The target is the Hpt domain-containing protein from Litoreibacter albidus.

Target sequence: MTQTSAVQIGLERIKLRFLSQLDDKLDLLELQLDQLLIPQKRANAMRAIQAEAHKISGTAPVIGLPELGSVAATVDTAIAGLSASAMTESVTRRLQAQVELLLETGALAVQGMSPDQ

Starting minibinder sequence: MTKEDKVEIAKELLKGFAENAEKYEKNGLESFADAFLLVLDLFVEAFDDELAKELRKILREFFRNFFKENKGDKIDFEELRKELEKIFEKFLQ

Folding the sequences together gives this model.
């Protein structure tokens, strides 16, 4: 009974559970990204994106997804410093780019394409 | 998968938090508690068994008390590790 086989299988199972849940949430995040373009929906979209980014930033590093956690933390921090009423076109585009990177990073993790360390 | 294996998995998850301690210390004790409880939820969901649920209940109550006693302070991860080892030993008998 080695720690490598049983514990590693268990940790991988937890990671796969996270990725399965993340896959469902990526579709929701993409919808919220589109809502950022609609002034009446922007505030709710920002809060929804931030809530998910916050959870990912706290959990992903612990389960072996540090790049995903880092990208999520950038989104969380960016939104924490903003209000929907202060969103210029340049600020909105920058936030969109950060959320798009989060979506891309999440999609690659779901596909199982992670760099070796 | 044995009870001992599940405890070792929980210990490895906690070790991951300790290795990221600087991040959680900057964001405060509440940020650590939220992140850890989410990871425990994944643990329970991944195994879907009563032992994992029981361990989660014990750890949730421990963290509630630990964070209450240490609100506003930096997290002493060595003290946290020692307290958690006591909990794991009791859980295993």

All structures and binding effects here are computed rather than measured, and would need confirming by experiment.

## Round 1: positions 17, 45 and 47

With Phe17→Tyr, Glu45→Gln and Phe47→Arg, predicted binding is far weaker than for the incumbent, the best design so far (here, the starting binder). Originally, Phe17 rests on target Val62, Glu45 forms a salt bridge with target Arg17 and a hydrogen bond with Gln21, and Phe47 lies against target Gly10, Arg13 and Ile14. The variant cannot be placed reliably on the target, so there are no new contacts to compare, and any of the three substitutions could be responsible.

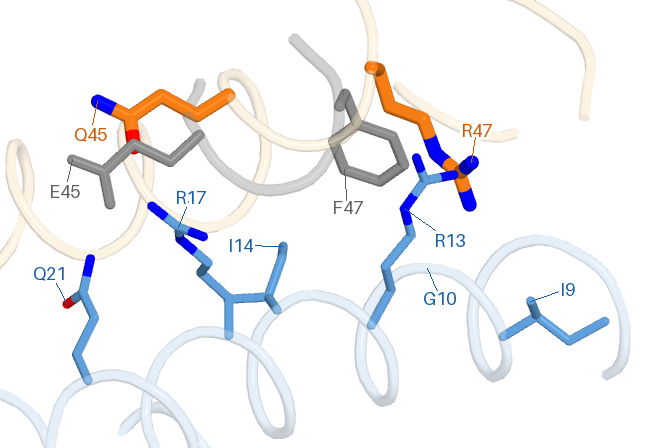
Glu45→Gln and Phe47→Arg laid onto the incumbent's pose near target Arg13, Ile14, Arg17 and Gln21, with old side chains gray, new ones orange and target residues blue. Each close-up shows one of several predicted models, with close polar atoms joined by dashes; a bond that most other predictions lack is treated as absent in the text.

## Round 2: position 39

Under Val39→Trp, the interface is expected to weaken. In the binder's second helix, Val39 sits against target Thr59 and Val62. Tryptophan keeps both and reaches Ile14 and Ile63 as well, but binder Phe43 loses its hold on Ile14. The large ring probably disturbs the fit of its neighbours, so touching more of the target brings no advantage.

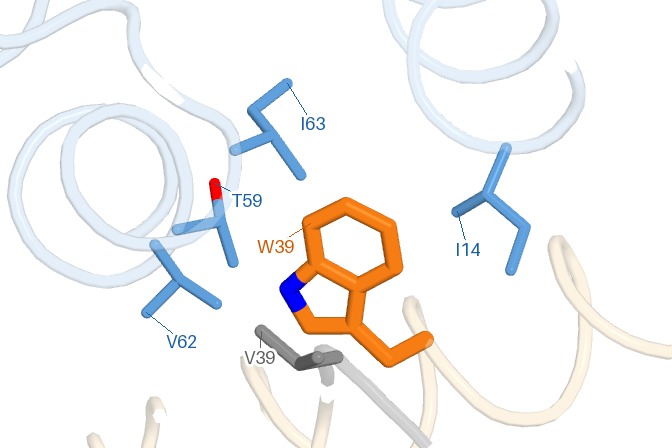
Val39→Trp with target Ile14, Thr59, Val62 and Ile63.

## Round 3: positions 16 and 43

Gly16→Trp plus Phe43→Val makes computed binding deteriorate sharply. In the incumbent, Gly16 in the first helix only grazes target Val62, and Phe43 contacts target Ile14. No dependable arrangement of the complex emerges for the variant. Crowding at 16 and a cavity at 43 are both plausible, and this round cannot separate them.

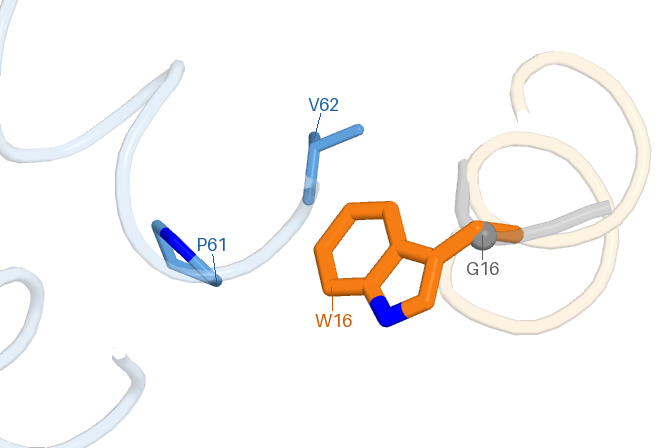
Gly16→Trp with target Pro61 and Val62.

## Round 4: positions 13 and 39

Modelled binding by the Leu13→Tyr, Val39→Trp variant trails that of the incumbent. Leu13 contacts target Leu11, whereas tyrosine also hydrogen-bonds to that residue's backbone and extends to target Ile14, Val62 and Ile63. Trp39 now only brushes Ile14 and Ile63, which suggests that the two rings compete for space. Since Trp39 is already unfavorable alone, tyrosine's own effect remains unclear.

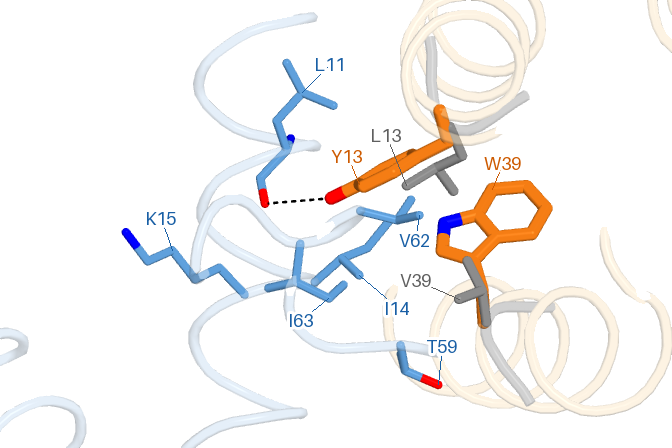
Leu13→Tyr and Val39→Trp with target Leu11, Ile14, Thr59, Val62 and Ile63.

## Round 5: position 47

The model says Phe47→Lys greatly weakens the interface. The phenyl ring's contacts with target Gly10, Arg13 and Ile14 give way to a complex too uncertain to interpret. Lysine probably both removes hydrophobic cover and brings an unwelcome positive charge near Arg13. The same reasoning could apply to the arginine of round 1.

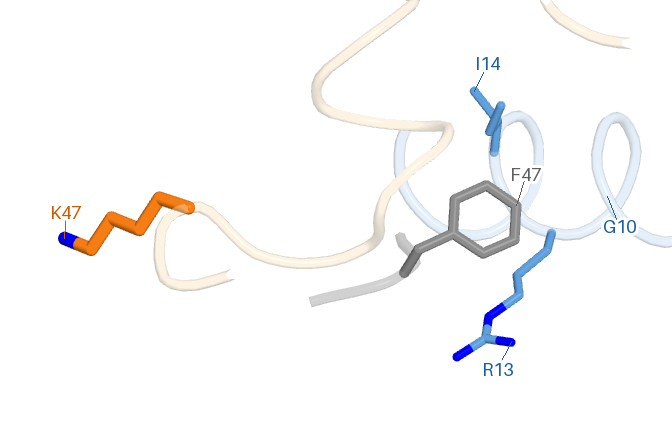
Phe47→Lys laid onto the incumbent's pose beside target Gly10, Arg13 and Ile14.

## Round 6: positions 1 and 9

Predicted binding strength for Met1→Gln with Ile9→Phe is lower than for the incumbent. The binder's terminal methionine just reaches target Ala6 and Gly10, while glutamine makes no lasting contact. In the first helix, Ile9 fits against target Val7, Gly10 and Leu11, and phenylalanine trades Val7 for Ile14.

Binder Glu12 and Leu13 both lose target Leu11, and Phe47 loses Ile14. New contacts from Glu12 to Val7 and from Leu42 to Ile14 apparently do not compensate. The bigger ring may drive this reshuffling, though it is not tested alone.

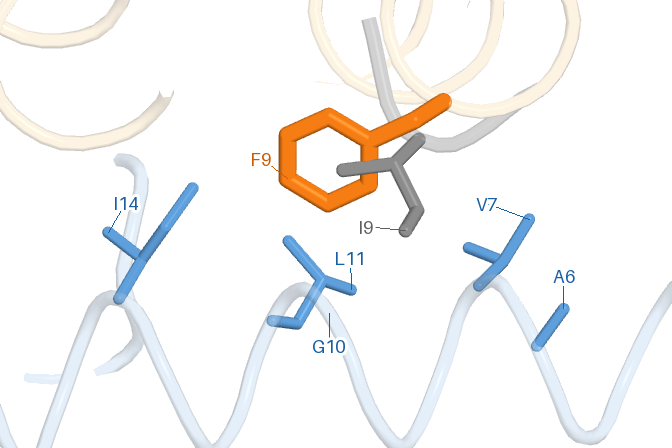
Ile9→Phe with target Val7, Gly10, Leu11 and Ile14.

## Round 7: positions 24, 31 and 43

Under Tyr24→Leu, Ser31→Asn and Phe43→Ile, a weaker interface is expected. Leucine cannot make Tyr24's hydrogen bond to the backbone of target Gly58, and isoleucine gives up Phe43's contact with target Ile14. Position 31 stays at the fringe of target His54. Binder Leu13 and Leu42 pick up hydrophobic contacts, but Glu45 loses its salt bridge, leaving several possible causes.

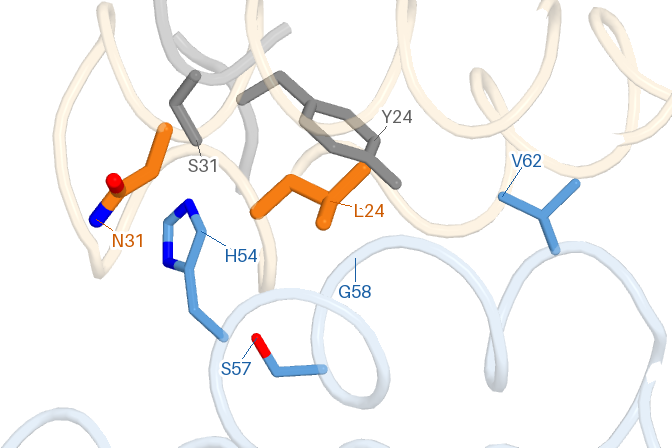
Tyr24→Leu and Ser31→Asn with target His54, Ser57, Gly58 and Val62.

## Round 8: position 26

With Lys26→Ala, computed binding holds steady, and the incumbent stays. Neither side chain at this first-helix position engages the target consistently, which probably explains the tolerance. Binder Leu13 gains a contact with target Val62, to no evident benefit.

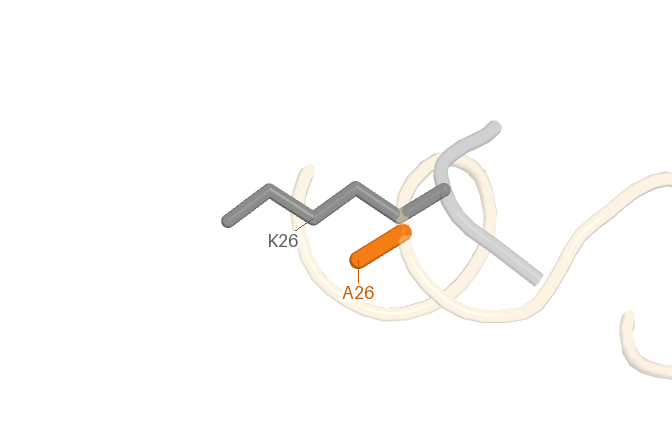
Lys26→Ala, with no target residue close enough to be drawn.

## Round 9: position 12

Modelled binding by the Glu12→Asn variant resembles that of the incumbent, which is retained. Both residues lean on target Leu11, so the negative charge seems dispensable here. Binder Leu13 again reaches target Val62, while Glu45 loses its salt bridge to target Arg17, a hint that this bridge is not essential.

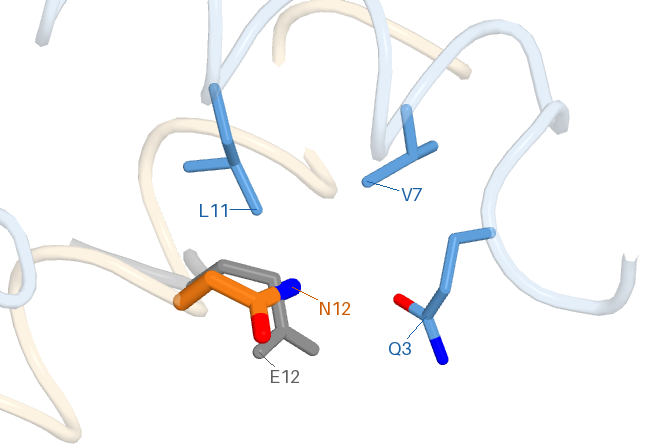
Glu12→Asn with target Gln3, Val7 and Leu11.

## Round 10: position 5

The model says Asp5→Ser leaves the interface about as strong as before, and it is not carried forward. Near the start of the binder's first helix, both residues only skim target Ala6 and Val7, so there is probably little to gain or lose.

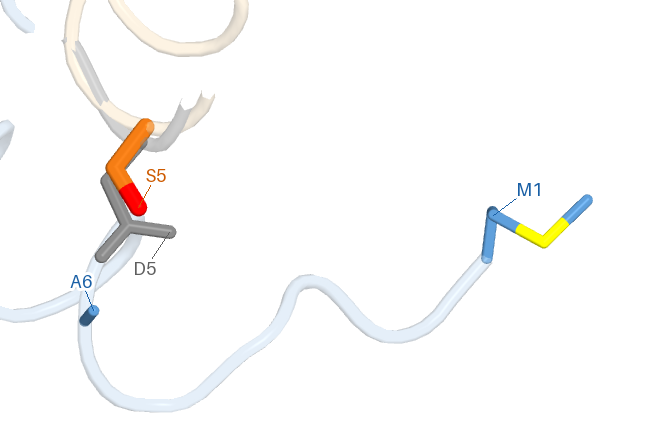
Asp5→Ser with target Met1 and Ala6.

## Round 11: positions 16 and 47

Predicted binding for Gly16→Phe with Phe47→Tyr falls below the incumbent's. Phe16 makes firm contact with target Val62, which glycine hardly reaches. Tyr47 keeps target Gly10 and Arg13 but loses Ile14, which binder Leu42 picks up, and Glu45's salt bridge disappears. Either bulk at 16 or the added hydroxyl at 47 could be spoiling the fit.

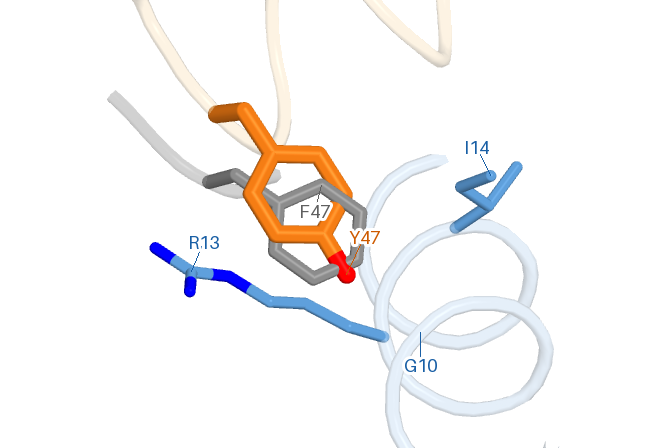
Phe47→Tyr with target Gly10, Arg13 and Ile14.

## Round 12: positions 12 and 27

Under Glu12→Val and Asn27→Met, the interface is expected to strengthen, and this variant becomes the incumbent. Valine keeps the contact with target Leu11, now pairing one hydrophobic side chain with another. Methionine lightly touches target His54 and Gly58, where asparagine has no regular partner.

Elsewhere, binder Leu13 gains target Val62, Lys23 hydrogen-bonds to target Ser57, and Tyr24 settles against target Gly58. The first helix seems better seated, although neither substitution can take the credit alone.

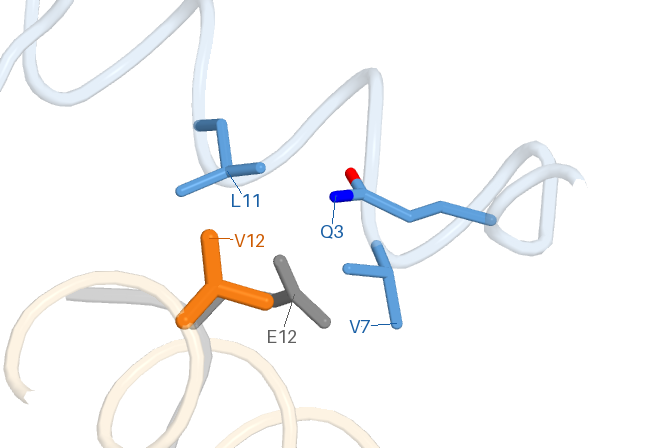
Glu12→Val with target Gln3, Val7 and Leu11.

## Round 13: position 87

Ile87→Val improves computed binding over the incumbent and is carried forward. The position lies in the binder's fourth helix, and neither residue maintains contact with the target. The contacts do not explain the gain, though a subtle change in the binder's own packing is possible.

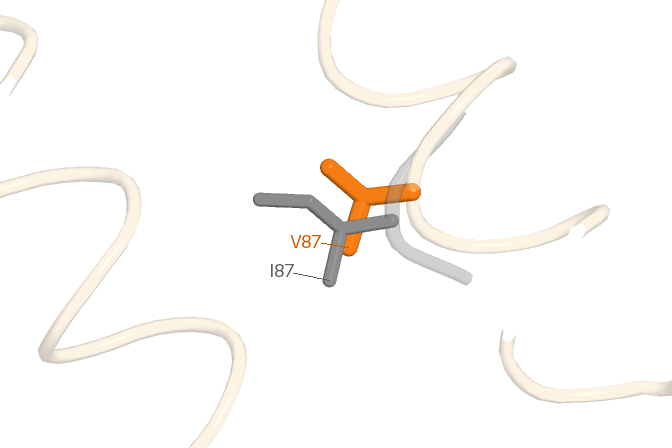
Ile87→Val, with no target residue near enough to be drawn.

## Round 14: positions 23, 38 and 65

Modelled binding by the Lys23→His, Leu38→Asn, Asn65→Glu variant surpasses that of the incumbent, and all three are kept. Histidine preserves lysine's hydrogen bonds to the backbone and side chain of target Ser57, and adds packing against target Pro61 and Gly69. Asn38 retains only a faint version of leucine's contacts with target Lys55 and Thr59. Position 65, in the third helix, stays off the interface.

Binder Asn20 now rests on Pro61 and hydrogen-bonds to its backbone, and Leu13 gains target Ile14. Against that, Phe43 loosens from Ile14 and Ser31 loses a hydrogen bond it has formed with target His54. The closer fit around Pro61 is a reasonable explanation, but no variant isolates His23.

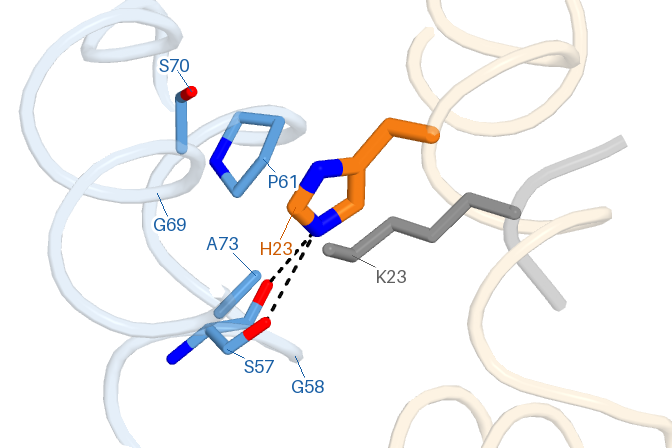
Lys23→His with target Ser57, Pro61 and Gly69.

## Round 15: positions 16 and 34

The model says Gly16→Ala with Asp34→Glu weakens the interface. Alanine presses on target Val62 more than glycine does, while either acid at 34 is marginal to target His54. Binder Leu13 shifts from target Ile14 to Leu11, and Asn20 loses its hydrogen bond to target Pro61. Even a methyl group may prop the first helix away. That would fit rounds 3 and 11, although each replacement of Gly16 comes with another substitution.

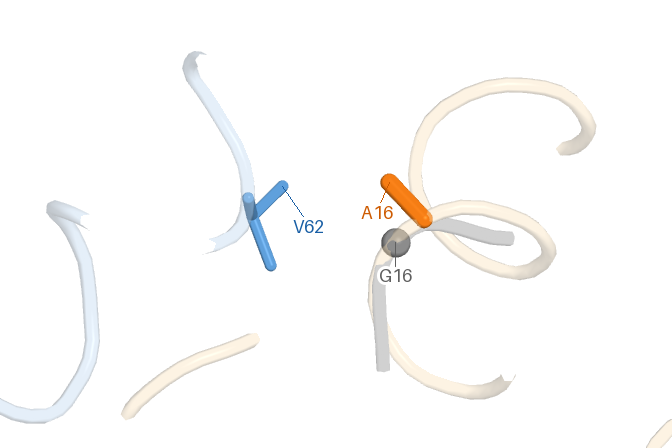
Gly16→Ala with target Val62.

## Round 16: positions 31, 43 and 45

Predicted binding strength for Ser31→Asp, Phe43→Leu and Glu45→Tyr is lower than for the incumbent. Asp31 makes fuller contact with target His54 than serine does, and Leu43, like phenylalanine, only grazes target Ile14. Tyr45 still lies along target Arg17 and hydrogen-bonds to it, but forfeits glutamate's bond to target Gln21. Binder Met27 also loses its contact with target Gly58. These losses may outweigh the gains, with no single substitution clearly responsible.

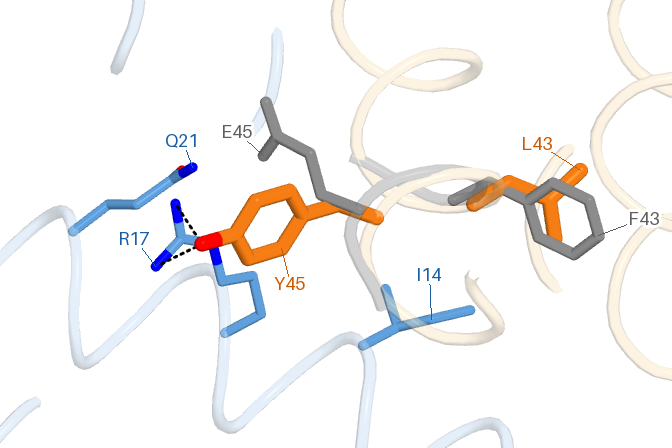
Glu45→Tyr and Phe43→Leu with target Ile14, Arg17 and Gln21.

## Round 17: positions 25 and 47

Under Glu25→Gln and Phe47→Glu, the interface is expected to weaken. Position 25 has no consistent target partner either way. Glu47 only just reaches target Gly10, abandoning the ring's contacts with Arg13 and Ile14. Binder Val39 loses target Val62, while Asp5 gains target Val7 and Phe43 regains Ile14. Losing the ring is the likelier cause.

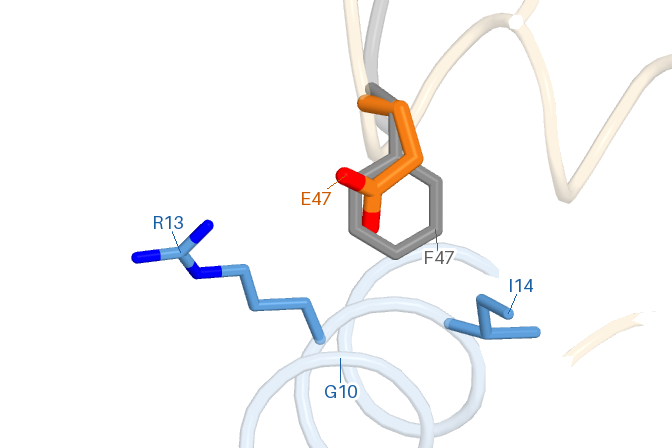
Phe47→Glu, from the double variant, with target Gly10, Arg13 and Ile14.

## Round 18: position 47

With Phe47→Glu alone, computed binding deteriorates relative to the incumbent. Glutamate forms a salt bridge with target Arg13, but the ring's packing on Gly10, Arg13 and Ile14 is gone. Binder Leu13 and Ala46 also lose Ile14, although Asp5, Met27 and Phe43 add contacts. The penalty is milder than lysine's against the earlier incumbent, as charge would suggest, yet an ion pair apparently cannot replace the hydrophobic cover.

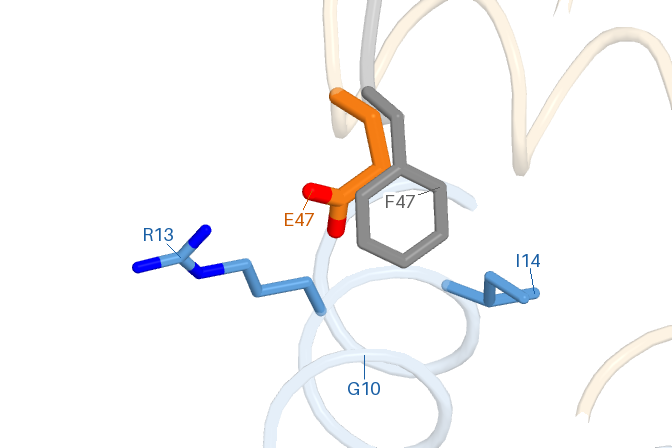
Phe47→Glu on its own, with target Gly10, Arg13 and Ile14.

## The resulting design and the target's preferences

The best design overall comes from round 14 and carries Glu12→Val, Lys23→His, Asn27→Met, Leu38→Asn, Asn65→Glu and Ile87→Val. It is predicted to bind far better than the starting binder, through a confidently modelled interface.

Final sequence: MTKEDKVEIAKVLLKGFAENAEHYEKMGLESFADAFLNVLDLFVEAFDDELAKELRKILREFFREFFKENKGDKIDFEELRKELEKVFEKFLQ

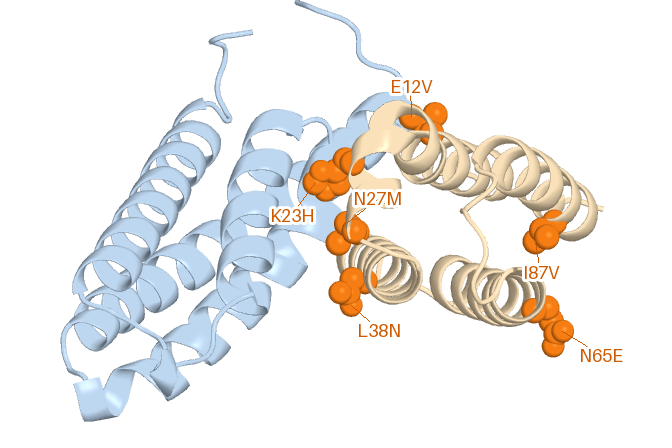
The whole final complex, with the target pale blue, the binder pale orange and side chains that differ from the start as orange spheres.

The predictions favor a close hydrophobic fit from the binder's first two helices. Binder Ile9 and Val12 cover target Leu11, while binder Leu13, Phe17, Val39, Leu42 and Ala46 cover the patch around target Ile14 and Val62. The best-supported preference is for phenylalanine at binder position 47, against target Gly10, Arg13 and Ile14.

Around target Ser57, Gly58 and Pro61, the favored side chains both pack and hydrogen-bond, as binder Asn20, His23 and Tyr24 do, with Met27 adding nonpolar contact. Binder Glu45 provides a polar partner for target Arg17 and Gln21. Binder positions 5 and 26 tolerate the smaller residues tried.

The predictions argue against charge at binder position 47, especially positive charge, and against tryptophan at 39. More tentatively, since the evidence comes from combined substitutions, they discourage enlarging the binder's Gly16 or Ile9, shrinking Phe43, or replacing Tyr24 or Glu45. They favor additions that leave the neighbouring packing and backbone hydrogen bonds in place.